# Tuning a nanobody against a Lysobacter NIPSNAP family protein

The starting design is a 123-residue nanobody (VHH) that sits against helices and strands of its target, a NIPSNAP family protein from Lysobacter, mainly through its CDR3 loop. Every structure and binding effect described here is computed rather than measured.

Target sequence: MPHSQRLIQIRTYQLVPDARDPFHRAFVDEAVPMLRRWQHEIVAFGPSPHAGDAYFLIRAYDDLDDLNARQDAFYGSPEWRQGPRERVLAMIRHYQDAVLWASPETLDDLRRRNPGDAAPTG

Starting design: AVQLQASGGGFVQPGGSLRLSCAASGFVSIIGDMGWFRQAPGKEREFVSAINVNGGTTYYADSVKGRFTISRDNSKNTVYLQMNSLRAEDTATYYCAARDIFGGRGEEGYDYWGQGTQVTVSS

Co-folded model of the target and the binder:
């Protein structure tokens, strides 16, 4: 049964100098495919246009319990912890989350306008 | 590496209050949620409370909700647990724990642990 609303988590990163391209590659090649395999709905991700060290990730869930359960399972998994975790952590200087409700139409628009696996337009 | 130092435990009568502190040092920039767990003799360690990196979201075990308050001062890299209306069943060693910015809420996601501080509630 489709939900009329989704809970989204907007996570933003401030990266260490010169880390945006390698961070993006790690997300495209490793983190995002893993998240999808672990049944996280990826709405949008990529370099944030306002700063050279900024990056974002937007994921969708049914509710806060669903968000917590899926994130606990994935980030506690050997696949993540023995995979890209250390490399990804090393590139992050700061992060912040916002969690809010959004409609499926909003998610579709975000997805279309922010294709994370496309090369950034300079 | 991250090191956590918990303090503030002690002996208190039922109905009393204590405030625990946990100071983080080392590579603190990758610390996400911080929290408190406790272990009474002969029991499994259990979740008590957690707070996210910016202090905006707090979590409590049902057994302490309404009596304990967690807070965080990132300028000091310190998390606090204000424990009010203490009961005999709150007697335990209290452990401060932290996870990286990716961890979930379960105990298995906490990578960094302090040595603990003893809280004893007895008449």

Numbering runs sequentially along each chain, with no antibody scheme. Binder F102 nestles among target Y75, W80, V88, L89 and I92. Binder I101 lies against target L89, I92 and Y95, and its backbone hydrogen-bonds to R11. From CDR1, binder I30 also touches target L89.

Charged residues flank these contacts. Binder D100 forms a salt bridge with target R85 and leans on L89, while binder D111 pairs with target R81 and R85. Binder R105 meets target D72 through packing and a backbone hydrogen bond.

## D111Y

Is the D111Y variant predicted to strengthen or weaken binding?

Result: It is predicted to weaken it. Binder D111 offers a negative charge to target R81 and R85, and tyrosine is bulky and neutral. The variant has no reliable modelled position on the target, so blaming the lost salt bridges is an inference.

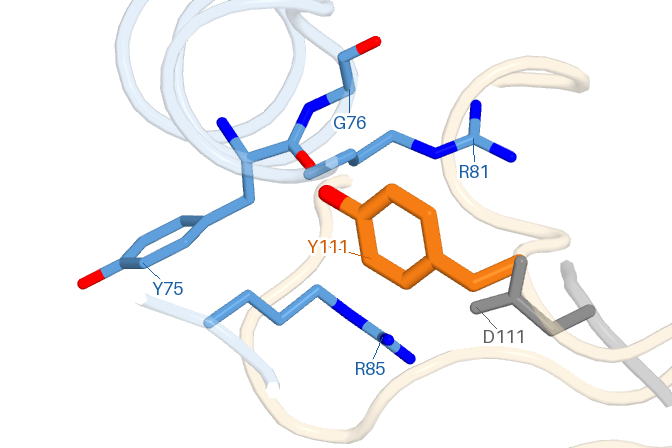
D111Y with the old side chain in gray, the new one in orange, and target Y75, G76, R81 and R85 in blue. In every panel, a dashed line is a polar contact in that particular model; the description keeps to bonds found in a majority of the models.

## Y59F and D100R

In which direction do Y59F and D100R push predicted binding?

Result: Downward. Binder Y59, in CDR2, has no consistent target contact, whereas D100 pairs with target R85. An arginine there could repel that partner, but the binding arrangement is uncertain and the mutations cannot be judged separately.

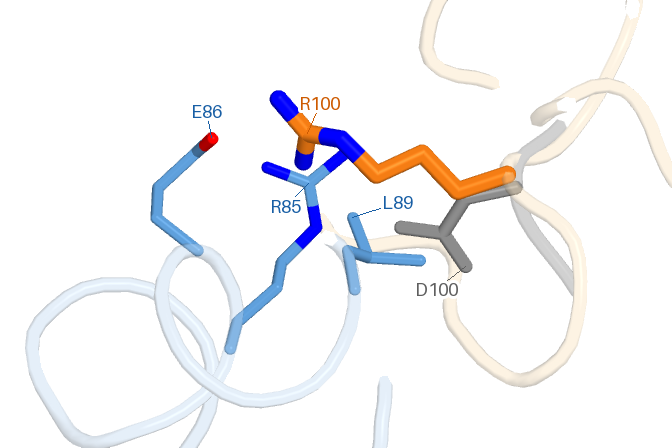
D100R laid onto the earlier design's pose, with target R85, E86 and L89.

## D111Q

Does D111Q give better predicted affinity than the best design so far, still the starting one?

Result: No, poorer predicted affinity. Glutamine can form hydrogen bonds, but not salt bridges to target R81 and R85. Its contacts are unresolved, though this result and D111Y together suggest that the charge matters.

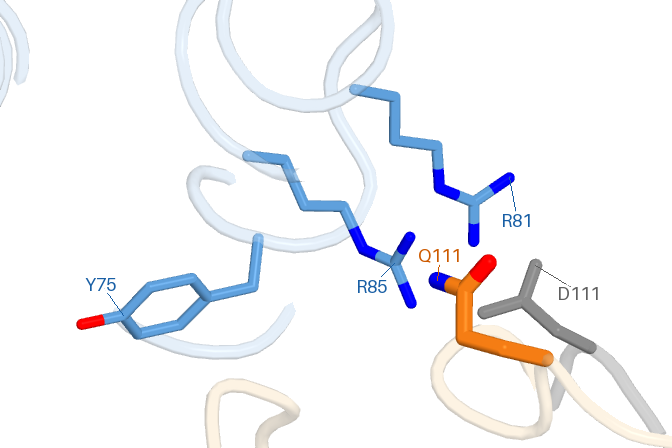
D111Q beside target Y75, R81 and R85.

## N54H and G103R

Is complex formation predicted to be favoured or disfavoured by N54H and G103R?

Result: Disfavoured. Binder N54, in CDR2, makes no lasting contact, and G103, in CDR3, only brushes target Y75. Such light contacts do not explain the decline, and the variant cannot be placed with confidence. Arginine might crowd the loop or restrict a bend that glycine allows.

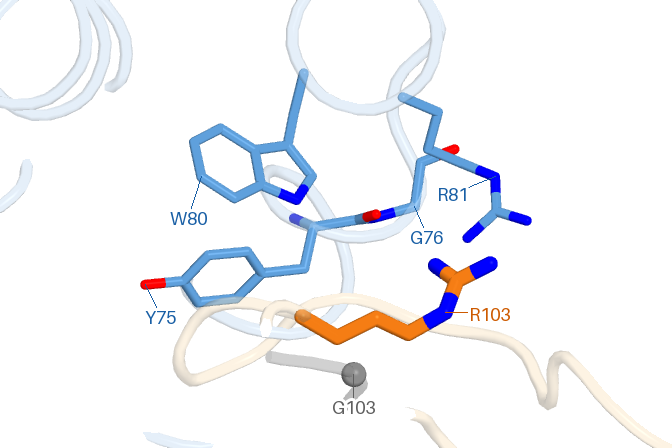
G103R laid onto the earlier design's pose, with target Y75, G76, W80 and R81.

## F102I and G103K

How, do F102I and G103K change binding?

Result: They erode predicted binding. The ring of binder F102 spans a hydrophobic patch that includes target Y75, W80 and L89. Isoleucine may fill it less well, while lysine adds bulk and charge next door. With the new contacts unknown, either mutation could be responsible.

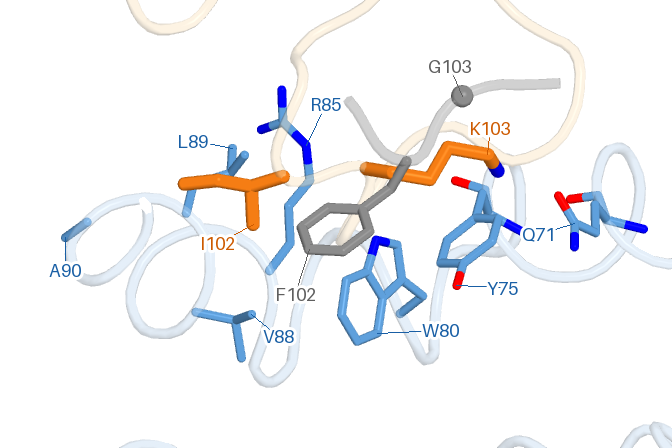
F102I and G103K laid onto the earlier design's pose, with target residues including Y75, W80, V88 and L89.

## D100E and R105S

Are D100E and R105S predicted to strengthen or weaken binding?

Result: They are predicted to weaken it. Glutamate keeps the charge that pairs with target R85 but holds it farther out, and serine offers much less side chain to rest on target D72. No dependable arrangement emerges, so altered reach and lost packing are both only possibilities.

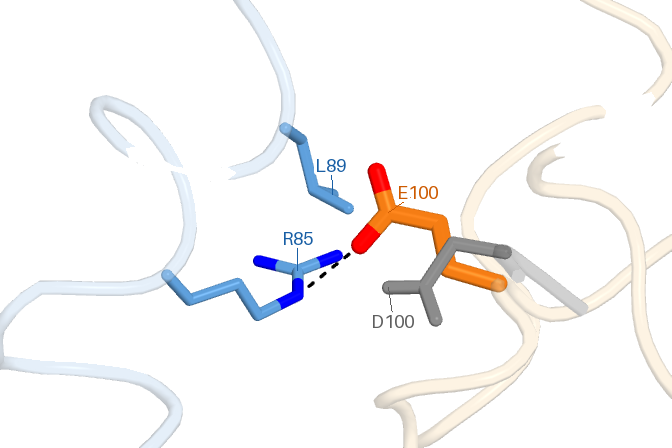
D100E beside target R85 and L89.

## D100M

Which way does D100M move predicted binding?

Result: Downward. Methionine could in principle keep the packing against target L89, but cannot form a salt bridge with R85. Although its placement is unclear, this lone mutation suggests that a hydrophobic side chain is a poor substitute for the aspartate.

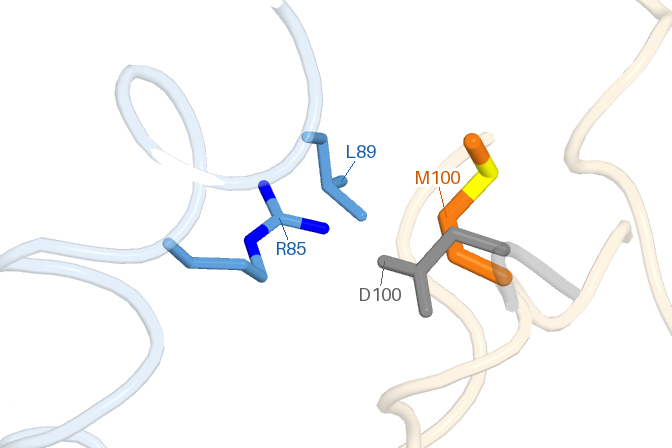
D100M beside target R85 and L89.

## I101Y and D111L

Do I101Y and D111L give better predicted affinity than the best design so far?

Result: No, predicted affinity is poorer. Leucine removes the charge facing target R81 and R85, like the earlier mutations at binder position 111. Tyrosine may also be too large for the space by target L89, I92 and Y95, but the modelled complex is too uncertain to tell.

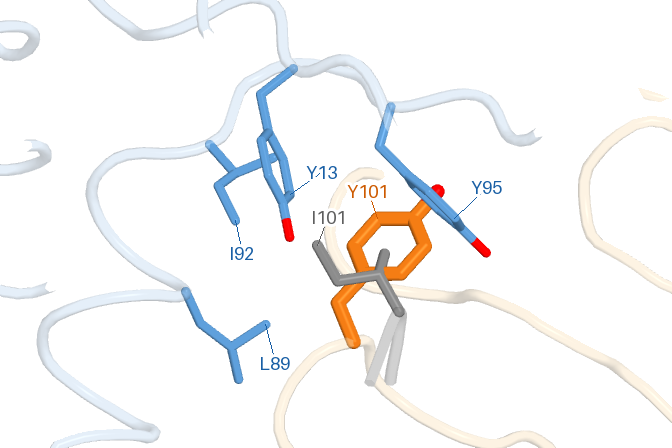
I101Y laid onto the earlier design's pose, with target Y13, L89, I92 and Y95.

## D100I and F102W

Do D100I and F102W favour or disfavour complex formation?

Result: They are predicted to disfavour it. Isoleucine cannot keep the salt bridge to target R85, and tryptophan needs more room than phenylalanine among target W80, V88 and I92. The variant settles into no clear position, and since D100M alone also fares worse, tryptophan need not be the cause.

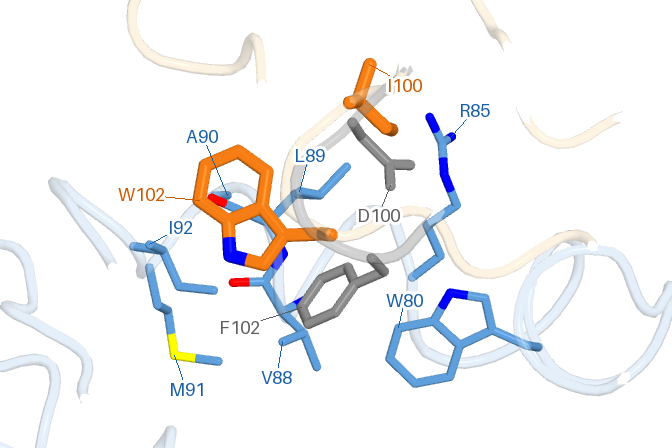
F102W and D100I laid onto the earlier design's pose, with target residues including W80, R85, L89 and I92.

## Y59T

What, briefly, does Y59T do to binding?

Result: It leaves predicted binding about as it is. Neither tyrosine nor threonine at this CDR2 position keeps in touch with the target, which probably explains the tolerance. The starting design remains the best so far.

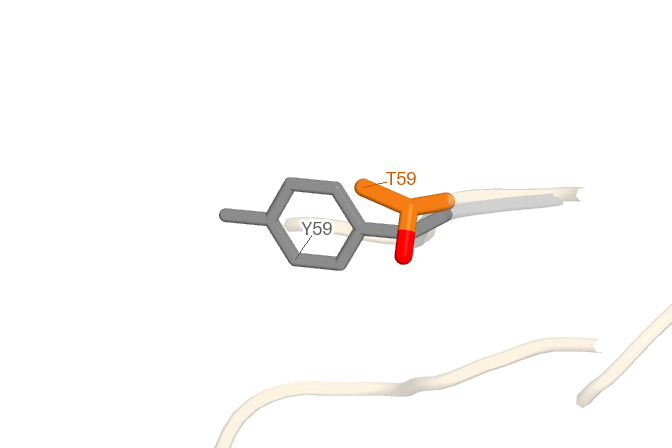
Y59T with the old binder laid onto the new pose and no target residue near enough to draw.

## I101L

Is the I101L variant predicted to strengthen or weaken binding?

Result: It is predicted to strengthen it. Leucine keeps the backbone hydrogen bond to target R11 and the packing against I92 and Y95, while exchanging contact with L89 for packing against R11 and Y13. Elsewhere, binder F27 comes to rest on target R93.

Leucine is the same size as isoleucine but branches farther from the backbone, so the gain plausibly comes from shape. I101L is carried forward.

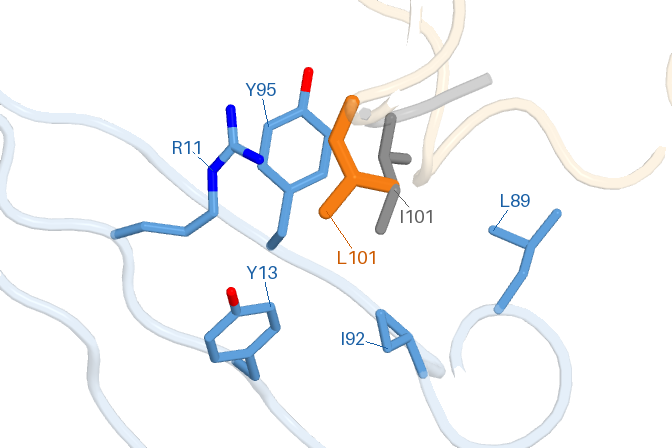
I101L among target R11, Y13, L89, I92 and Y95.

## G32L and G104S

In which direction do G32L and G104S push predicted binding from the I101L design?

Result: Upward. Binder S104 lies against target D72, which glycine only grazed, and binder R105 gains a salt bridge to that same aspartate. In CDR1, position 32 stays in faint contact with target Y95, while in CDR3, L101 loses its contact with target I92.

Serine may steady the loop beside target D72, although neither mutation is tested alone. Both are carried forward.

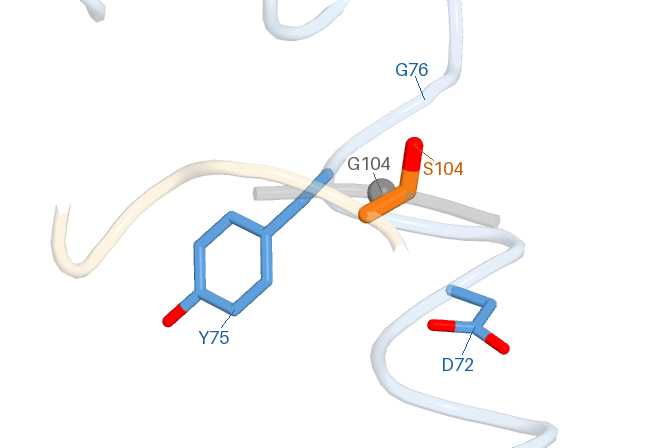
G104S beside target D72, Y75 and G76.

## S29G and I31L

Do S29G and I31L give better predicted affinity than the best design so far?

Result: Yes, better predicted affinity. Binder position 29 gives up a hydrogen bond to the backbone of target R93 and packing against H94, leaving glycine to skim that strand. However, binder L31 makes a backbone hydrogen bond to target Y95, which I31 hardly reached. Binder I30 gains contact with target I92, and L101 regains it.

Together, the flexible glycine and differently branched leucine may let CDR1 settle more comfortably along the strand. Both mutations are kept.

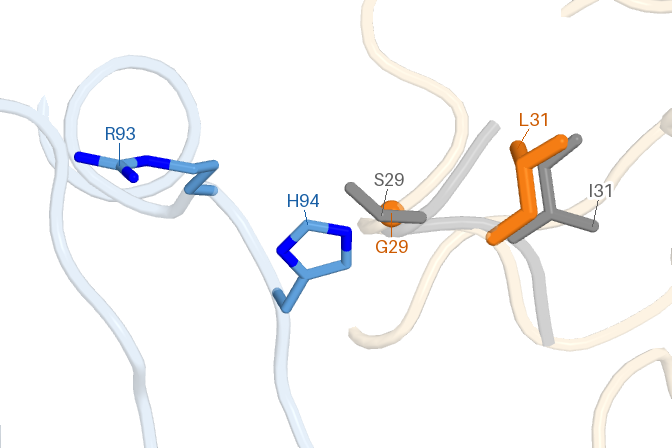
S29G and I31L beside target R93 and H94.

## S104N

Is complex formation predicted to be favoured or disfavoured by adding S104N to the best design so far?

Result: Strongly disfavoured. Binder S104 sits against target D72, and the larger amide of asparagine may not fit there or may reshape the loop. The variant has no trustworthy placement to confirm either idea. Serine stays.

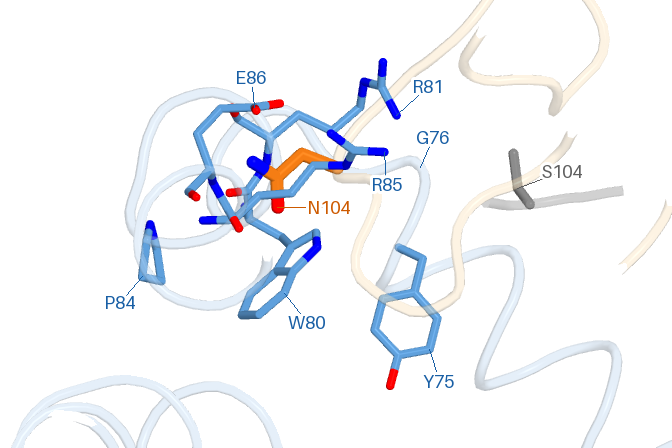
S104N laid onto the earlier design's pose, with target residues including Y75, W80, R81 and R85.

## L31Y and D100Q

How, in short, do L31Y and D100Q change binding?

Result: They sharply erode predicted binding. Glutamine lacks the charge that pairs with target R85, and a bulky tyrosine could disturb the backbone hydrogen bond to target Y95. The new contacts are undetermined, so the loss cannot be assigned to one mutation. Neither is kept.

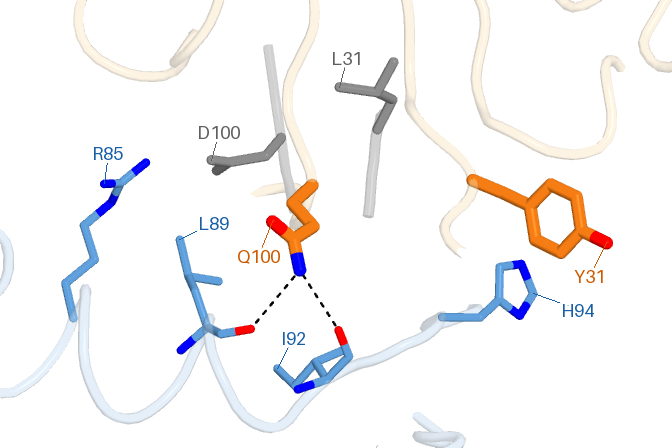
D100Q and L31Y with target R85, L89, I92 and H94.

## The final design

The best design overall carries S29G, I31L, G32L, I101L and G104S. It is predicted to bind far better than the start, and its interface is modelled with confidence.

Final design: AVQLQASGGGFVQPGGSLRLSCAASGFVGILLDMGWFRQAPGKEREFVSAINVNGGTTYYADSVKGRFTISRDNSKNTVYLQMNSLRAEDTATYYCAARDLFGSRGEEGYDYWGQGTQVTVSS

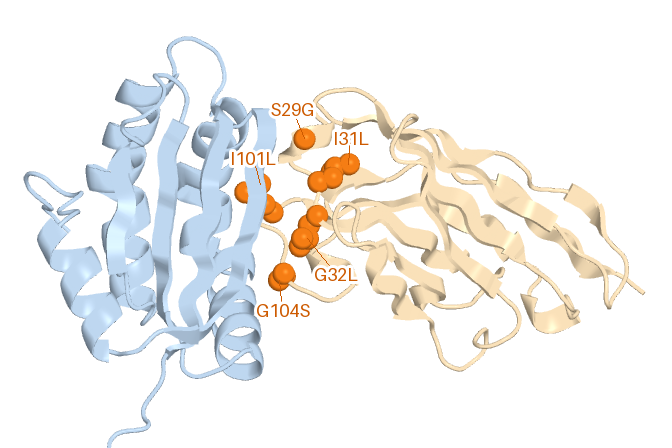
The whole final complex, with the target in pale blue, the binder in pale orange and side chains that differ from the start as orange spheres.

## What this target wants from a binder

The predictions favour a hydrophobic centre in CDR3. Phenylalanine at binder position 102 covers target Y75, W80, R85, V88, L89 and I92. Leucine at 101 is preferred to isoleucine, resting on target R11, I92 and Y95 with a backbone hydrogen bond to R11.

Around that centre, they favour matched charges: aspartate at binder position 100 for target R85, aspartate at 111 for target R81 and R85, and arginine at 105 for target D72, with a small serine at 104 alongside. In CDR1, they favour G29 and L31 as a pair, with binder I30 against target L89 and I92 and the L31 backbone bonded to target Y95. Binder position 59, off the interface, tolerates threonine.

The predictions argue against replacing either aspartate or putting asparagine at 104. Variants that replace F102 or R105, put a long basic side chain at 103, or put tyrosine at 31 or 101 also fare worse, though each carries a second mutation, so those warnings are less certain.